A surface that mixes oily side chains with charged and polar ones poses a chemical problem: a binder must cover the former without depriving the latter of partners. The target here, a lipocalin-like protein from Chitinophaga, presents such a surface on its strands and loops. All the structures and binding effects that follow come from computation, and none has been measured in a laboratory.

The target sequence is: MKRLLVLLIMFTGFVNVTHGQQEASDSIAILGEWNIFGVQAEMYSQQDGILLEKRSTDPRVEDGQLKMGIPQHIRFTEDSCFLGGREAIAGGYDLIRGGLLRVKQVINSRIPAIMKTYQYVLAPGVLTLTLPSVYYQDTGRGEAVKVVYQCQYKRN

The starting design, an 80-residue minibinder, is: SIKVKLKLNHSEEIEIDGKKYRLEAYSVKAPPDISDEELIEVIEEALKEIRKLYPDMIDVDVVVYRYPDGTYVQIIILRQ

Folding the sequences together gives this model.
């Protein structure tokens, strides 16, 4: 738990989630199906942590960000989380204090299970996930960057 | 049989409960239109290479993102 928690926090360290949510209440409220309706991307300099750019987009519109592997649909049952279409995972998940969602992903029998940890905020009818950070060299800016995606889902 | 080339994109020291760990992000670039089946093979080979490099790593996560210039498999590891 602490290893996955630290991994996600360190990669998304510019998002401070104030803990005021009740995990027991969230475990009921999160059940069902969620469809993406908004994406915010924040790009930071890896060197000094300064925010370089912030964008919002509608992920349902044909646009380059839809090709970034962002889950378009999420389904929670009592014991399983299914992220996106073809890579849906029939594995367990946990809601952890501090607004963390941990999902066990089984790709195939040859690969050990992977634990994905997201920050989540659950409000009536709206689920917001902060994805693991993306790190790359931005050719246009000539510098290493960190991109943080916040994805907004509404109940189906 | 698929060969993958890992590129180190980020490395950072972190501290959890007074213990120090290394957090690293590696990536593999694949064609932008790679099929889902081929993408799984890339992920398998990339994880195989990572486990050879760091057999005692503590944790691993995989993030896939598709850009117009390529599909990137990012592997995020936590090691001692």
């Amino acid at each position: 738990m602490k290893r996955l928690l630290v991994l996600l926090i360190m990669f998304t360290g510019f998002v401070n989630v104030t803990h005021g949510q009740q995990e027991a209440s969230d475990s009921i409220a999160i059940l069902g199906e969620w469809n993406i309706f908004g994406v915010q991307a924040e790009m930071y300099s890896q060197q000094d942590g300064i925010l370089l750019e912030k964008r919002s987009t509608d992920p349902r519109v044909e646009d380059g960000q839809l090709k970034m592997g962002i889950p378009q649909h999420i389904r929670f049952t009592e014991d399983s989380c299914f992220l996106g279409g073809r890579e849906a995972i029939a594995g367990g998940y946990d809601l952890i204090r501090g607004g963390l969602l941990r999902v066990k992903q089984v790709i195939n029998s040859r690969i050990p299970a992977i634990m994905k940890t997201y920050q989540y905020v659950l409000a009536p009818g709206v689920l917001t996930l902060t994805l693991p950070s993306v790190y790359y060299q931005d050719t246009g800016r000539g510098e290493a960057v960190k991109v943080v995606y916040q994805c907004q889902y509404k109940r189906n | 049989s698929i060969k993958v080339k890992l590129k180190l994109n980020h490395s950072e020291e972190i501290e959890i409960d007074g213990k120090k760990y290394r957090l690293e992000a590696y990536s593999v670039k694949a064609p932008p239109d790679i099929s889902d089946e081929e993408l799984i093979e890339v992920i398998e080979e990339a994880l195989k290479e990572i486990r050879k490099l760091y057999p005692d790593m503590i944790d691993v996560d995989v993030v896939v993102y598709r850009y117009p210039d390529g599909t990137y498999v990012q592997i995020i590891i936590l090691r001692q």

Each round makes one or more substitutions in the working design, the best binder so far, and is judged against it.

Suppose E12K is introduced into the binder's first strand, where Glu12 has no steady contact with the target. What happens to binding?

It probably weakens, and Glu12 stays. The variant cannot be placed reliably on the target, so no contact explains the cost of reversing this charge.

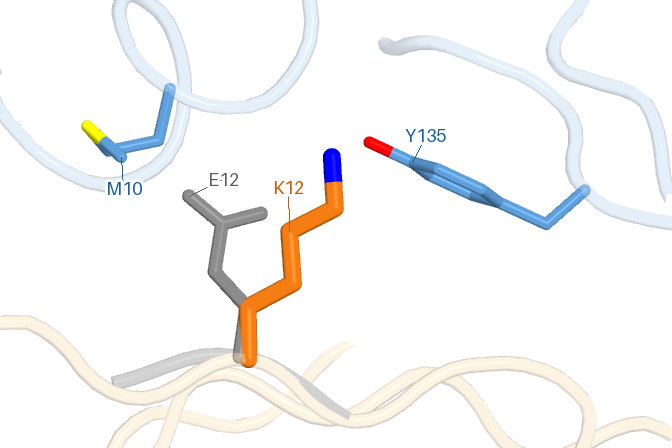
E12K, laid onto the earlier design's pose, with the old side chain gray, the new one orange, and target Met10 and Tyr135 blue. Each close-up shows one of several predicted models, with close polar atoms joined by dashes; a bond that most other predictions lack is treated as absent in the text.

Binder Tyr67, on the third strand, rests against target Met68. Would Y67W disrupt binding?

No, it is predicted to enhance binding, and Trp67 joins the working design. The pose shifts, and the larger ring meets target Tyr136. Binder Asp17 and Asp59 gain salt bridges to target Arg97 and Arg102, respectively, and binder Val60 pairs its backbone with that of target Met115. Contacts with target Val6 and Met10 disappear. The benefit may owe as much to this new seating as to the ring itself.

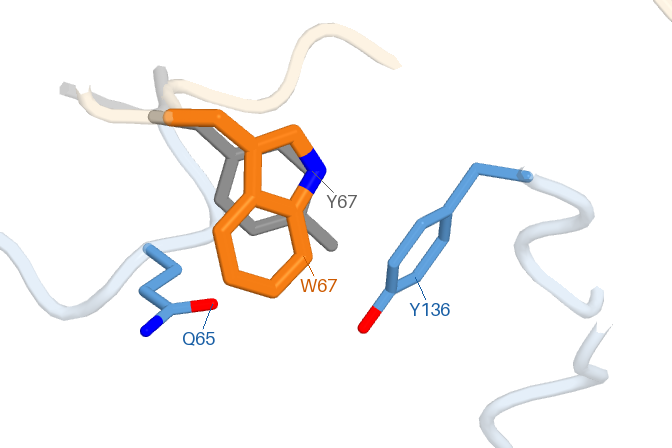
Y67W with target Gln65 and Tyr136, the old binder laid onto the new pose.

How does D61A affect recognition of the target, given that binder Asp61, on the third strand, lies against target Lys116?

Predicted recognition suffers badly, so Asp61 is retained. No dependable pose emerges, but a reasonable inference is that an acid suits the neighbouring positive lysine in a way a methyl group cannot.

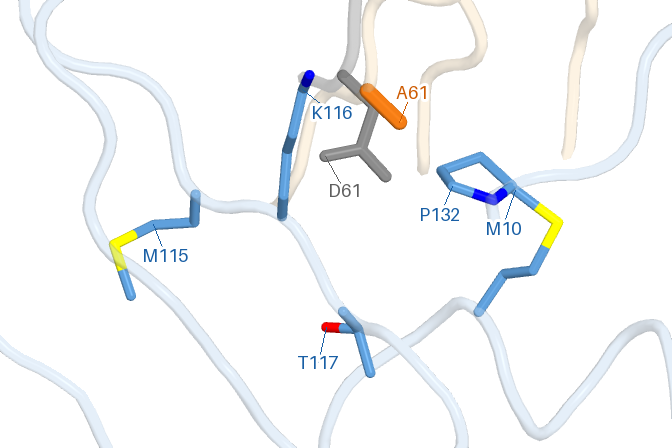
D61A with target Met115, Lys116, Thr117 and Pro132.

Suppose I43L is made in the binder's helix, where Ile43 only grazes target Met68 and Ile111. What becomes of binding?

Probably little changes, and Ile43 remains. Leucine settles against target Ile111 in a shifted pose. The two isomers, equally large and oily, appear to serve about equally well.

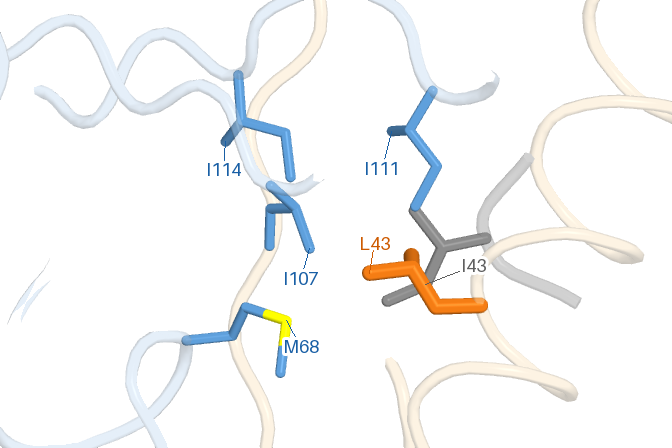
I43L with target Met68, Ile107, Ile111 and Ile114.

Binder Tyr72, on the fourth strand, has no lasting partner on the target. Would Y72F disrupt binding?

No, computed binding improves, and the substitution is carried forward. The pose adjusts, with Phe72 lying against target Val134 and Tyr136. Removing the hydroxyl plausibly makes the ring easier to bury on this hydrophobic patch.

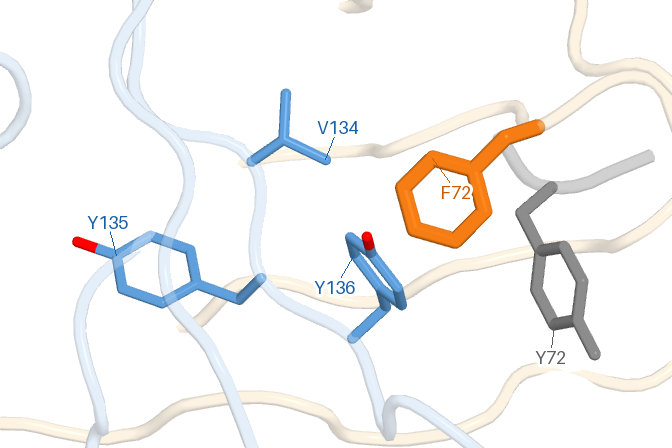
Y72F with target Val134, Tyr135 and Tyr136.

What does Y21L/I40V/L78M do to recognition? Binder Ile40, in the helix, touches target Leu66, while binder Tyr21 and Leu78, on the second and fourth strands, make no steady contact.

Recognition is predicted to suffer, and all three are set aside. The binder shifts, its Val40 merely brushes target Asn108, and the other two positions still lack partners. Shortening Ile40 may cost packing, but the blame cannot be divided among simultaneous changes.

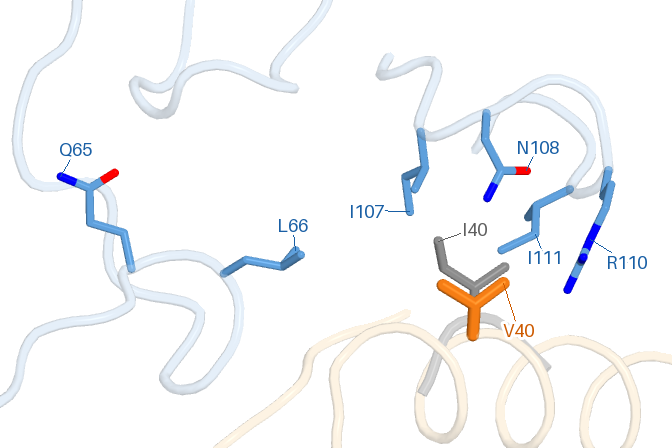
I40V with target Leu66, Ile107, Asn108, Arg110 and Ile111.

Binder Glu44, in the helix, forms a salt bridge with target Arg110 and also touches target Ile111. Suppose E44N is introduced. How does binding respond?

It likely weakens, so Glu44 is kept. In the altered pose Asn44 still reaches target Ile111, but the salt bridge is gone. A shorter, neutral amide seems a poor replacement for an acid facing arginine.

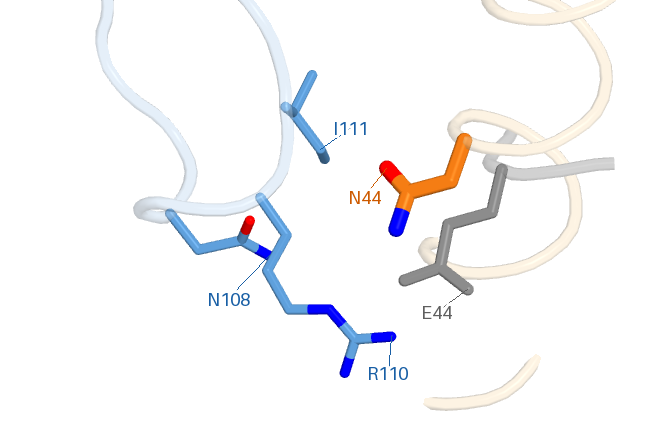
E44N with target Asn108, Arg110 and Ile111.

Would V64K disrupt binding? Binder Val64, on the third strand, sits against target Met68, and their backbones share a hydrogen bond.

Yes, modelled binding is disrupted, and Val64 stays. Lys64 makes only glancing contact with target Met68, Gly69, Glu87 and Lys116. The pose moves, and binder Asp59 loses its bridge to target Arg102. A flexible, charged chain probably cannot reproduce valine's compact fit against methionine.

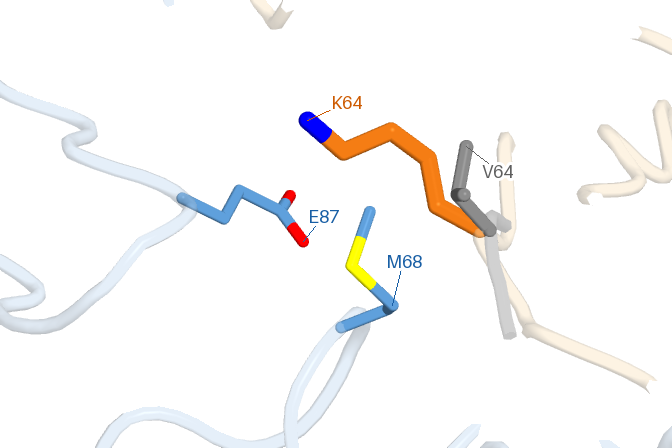
V64K with target Met68 and Glu87.

Binder Tyr65, on the third strand, leans on target Val134 and Tyr149. How well is the target recognised after Y65F?

Predicted recognition improves, and Phe65 enters the working design. It keeps both partners and adds target Gln65, while binder Ile40 gains contact with target Ile111 and binder Gln74 with target Val134. The ring apparently does the useful work, and the hydroxyl may only make it costlier to bury.

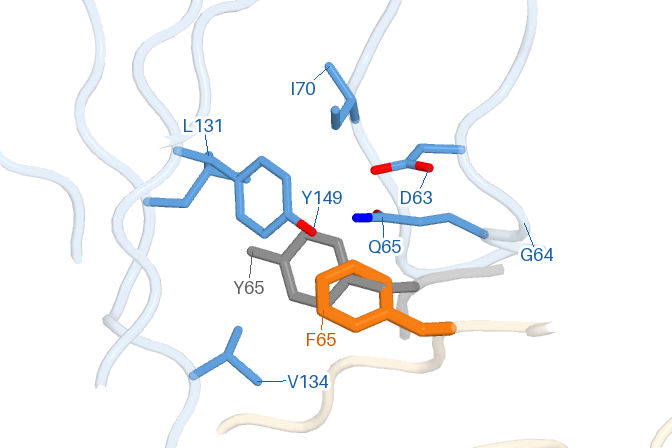
Y65F with target Gln65, Val134 and Tyr149 among the surrounding residues.

Suppose D59G is made on the third strand, where binder Asp59 bridges to target Arg102 and touches target Met115. What happens to binding?

It is expected to weaken sharply, and Asp59 is retained. Glycine holds no steady contact, and the displaced binder also loses the bridge from its Asp17 to target Arg97. New contacts, including a hydrogen bond from binder Glu44 to target Asn108, do not compensate. Lost charge pairing and a floppier strand are both plausible causes.

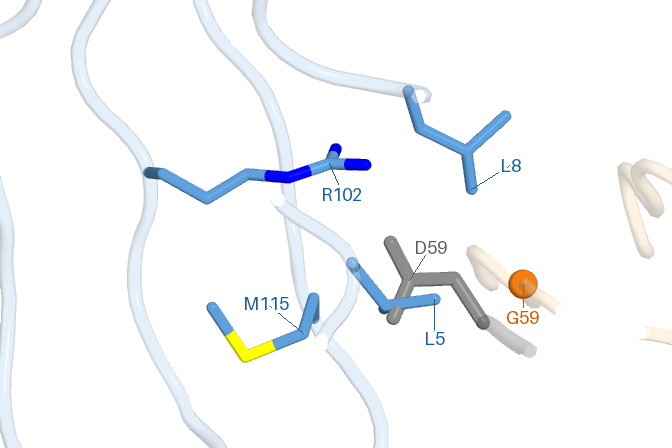
D59G with target Leu5, Leu8, Arg102 and Met115.

Along the same strand, binder Val60 pairs backbones with target Met115. Binder Val62 touches target Met68 and Ile114 and has a backbone hydrogen bond to target Lys116, while binder Val63 has no steady partner. Would V60E/V62I/V63T disrupt binding?

Yes, binding is predicted to fall, and the set is dropped. In a shifted pose, Glu60 and Ile62 meet target Ile114, Thr63 skims target Gly69, and both hydrogen bonds vanish. Disturbed strand pairing could be responsible, though this round isolates no single substitution.

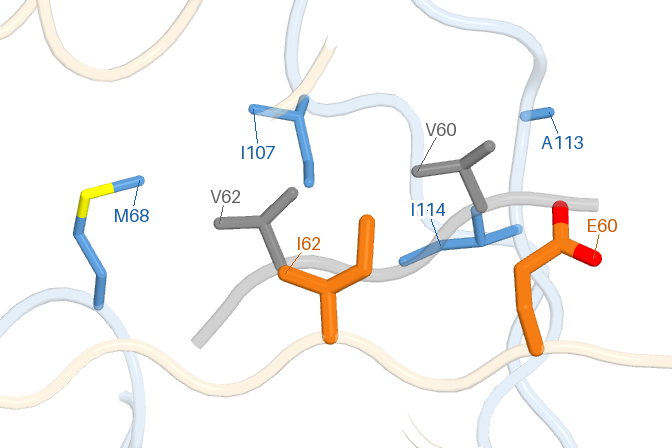
V62I and V60E with target Met68, Ile107, Ala113 and Ile114.

What is the effect of D17Y/E44W/D61I on recognition? Binder Asp17, in a loop, forms a salt bridge with target Arg97, as binder Glu44 does with target Arg110. Binder Asp61 now bridges to target Lys116 and also touches target Ile114.

Computed recognition suffers greatly, and the working design stands. The variant has no trustworthy pose to inspect. Removing three acids that face basic residues is a likely cause, although their separate shares are unknown.

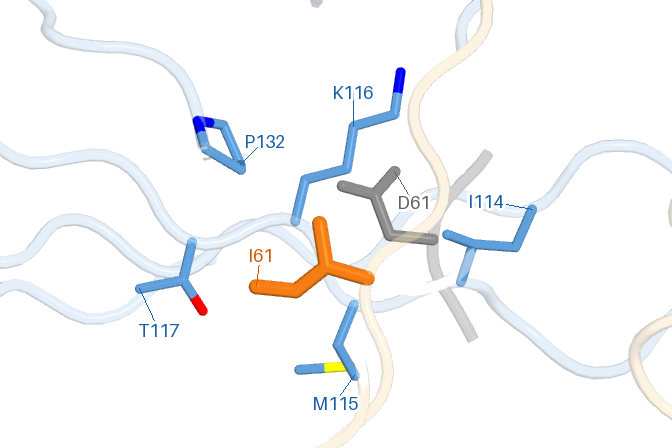
D61I with target Ile114, Met115, Lys116, Thr117 and Pro132.

Suppose I43M is introduced into the helix, where binder Ile43 now rests on target Ile111. How does binding fare?

It probably weakens a great deal, so Ile43 stays. Methionine loses that contact and only grazes target Ile107 and Ile114. Since leucine is tolerated in an earlier round, the position may need a branched hydrophobic side chain, though the contacts hardly explain so large a drop.

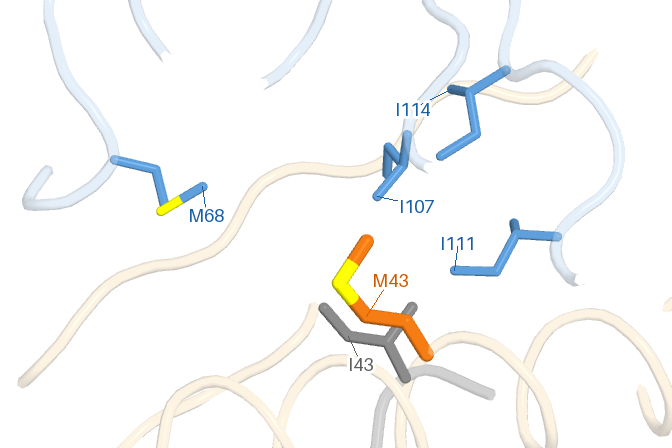
I43M with target Met68, Ile107, Ile111 and Ile114.

Would D36K/V62I/V63T disrupt binding? Binder Asp36, in the helix, just reaches target Lys67. Binder Val62 still touches target Met68 and Ile114 and bonds through its backbone to target Lys116, and binder Val63 remains unpartnered.

No, predicted binding is enhanced, and all three are carried forward. Ile62 lies against target Ile114, while Lys36 and Thr63 lightly brush target Asn108 and Lys116, respectively. Binder Ile16, Ile40 and Leu47 gain contacts with target Arg102, Arg110 and Pro112, in that order, although binder Phe65 leaves target Tyr149. The benefit may lie in this scattered packing, and no one substitution can claim it.

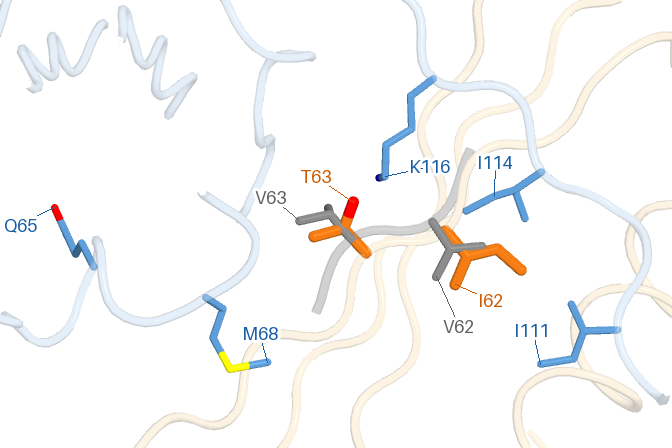
V62I and V63T with target Met68, Ile111, Ile114 and Lys116.

Binder Asp61 continues to lie against target Lys116 in a salt bridge. How does D61S affect recognition?

Modelled recognition suffers severely, and Asp61 is kept. Serine makes only faint contact with target Met115, Lys116 and Pro132, and the shifted binder loses packing against target Ile96, Arg102 and Arg110. Alanine and serine both fare badly here, which suggests that the charge matters and a small polar group is not enough.

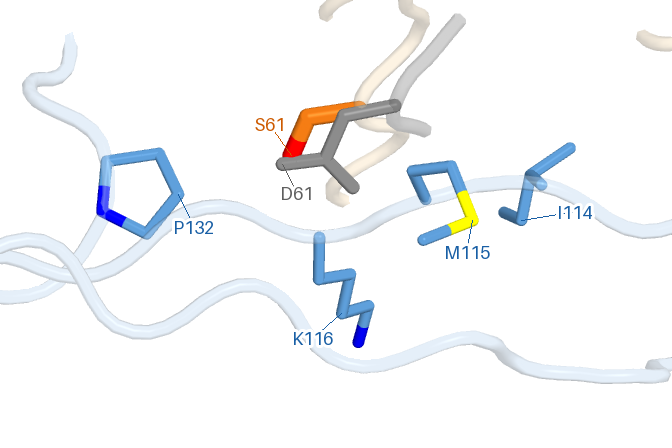
D61S with target Ile114, Met115, Lys116 and Pro132.

Suppose D59G/V60E/R66K is made on the third strand. Binder Asp59 bridges to target Arg102 and touches target Met115, binder Val60 pairs with that methionine's backbone, and binder Arg66 skims target Met68. What happens to binding?

It likely becomes much weaker, and none of the three is adopted. Gly59 takes over the backbone pairing, Glu60 hydrogen-bonds to target Thr117, and Lys66 brushes target Gln65. The strand seems to slip along the target, and its new bonds apparently cannot repay the lost salt bridge and helix packing.

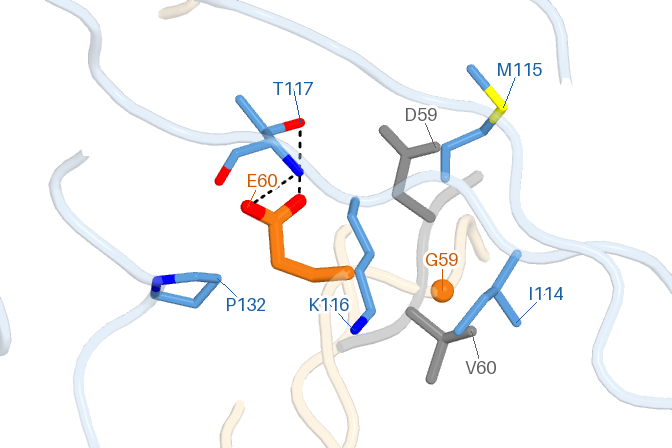
V60E and D59G with target Met115, Lys116 and Thr117, the old binder laid onto the new pose.

Would V60E alone disrupt binding, with binder Val60 paired backbone to backbone with target Met115?

Yes, the predicted disruption is large, and Val60 remains. The pose shifts and the pairing disappears, leaving Glu60 in marginal contact with target Ile114, Met115 and Lys116. Valine favours an extended strand and may hold the backbone in position. This result also makes V60E the leading suspect in the decline of V60E/V62I/V63T.

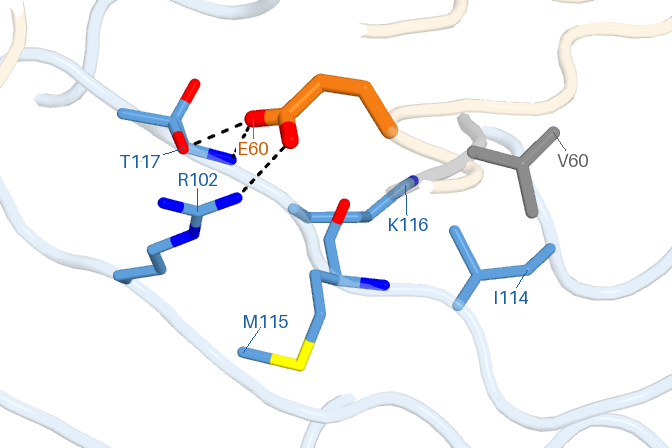
V60E with target Arg102, Ile114, Met115 and Lys116, the old binder laid onto the new pose.

Binder Asn9, on the first strand, touches target Tyr135 and hydrogen-bonds to its backbone. What does N9R mean for recognition?

Predicted recognition looks essentially the same, so Asn9 stays. Arg9 still lies against target Tyr135 but trades the original hydrogen bond for a backbone one to target Gln46. That exchange may roughly balance, even though binder Phe72 and Gln74 lose some packing.

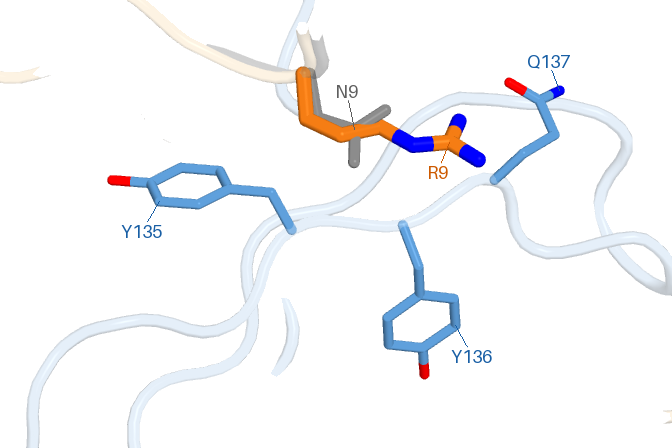
N9R with target Tyr135, Tyr136 and Gln137.

Suppose F65Q is introduced on the third strand, where binder Phe65 covers target Val134. What becomes of binding?

It probably weakens, and Phe65 is retained. The glutamine turns to target Met68, touching it and hydrogen-bonding to its backbone, while the shifted pose takes binder Ile16 away from target Leu100 and Arg102. With phenylalanine favoured over both tyrosine and glutamine, this position seems to prefer a wholly nonpolar ring.

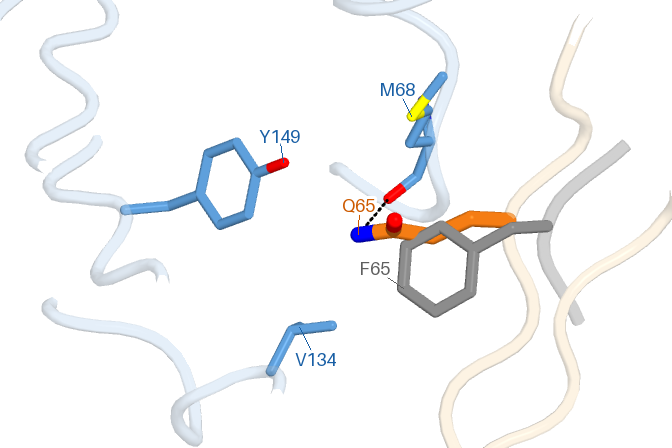
F65Q with target Met68, Val134 and Tyr149.

The best design overall carries D36K/V62I/V63T/Y65F/Y67W/Y72F. It is predicted to bind far better than the starting design, and its interface is modelled with confidence.

Its sequence is: SIKVKLKLNHSEEIEIDGKKYRLEAYSVKAPPDISKEELIEVIEEALKEIRKLYPDMIDVDITVFRWPDGTFVQIIILRQ

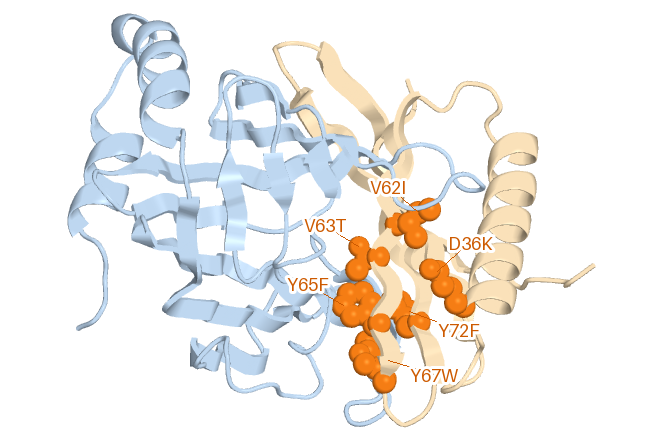
The whole final complex, with the target pale blue, the binder pale orange and the side chains that differ from the start as orange spheres.

What, then, does this target want from a binder? The predictions favour acids opposite its basic residues: binder Asp59 at target Arg102, Asp61 at target Lys116 and Glu44 at target Arg110. Binder Asp17 pairs similarly with target Arg97, though it is never varied alone. They also favour aromatic rings without hydroxyls, with binder Phe65 on target Val134 and binder Trp67 and Phe72 on target Tyr136. Nearby, the amides of binder Asn9 and Gln74 bond to the backbone of target Tyr135.

Branched hydrophobic side chains carry much of the remaining modelled interface. Binder Val60 pairs backbones with target Met115, Ile62 meets target Ile114, Val64 meets target Met68, and either isoleucine or leucine at binder position 43 meets target Ile111. The predictions argue against neutralising the binder's acids at 44, 59 and 61, placing glutamate at 60 or lysine at 64, using methionine at 43, or making position 65 polar, even when the replacement offers a new hydrogen bond.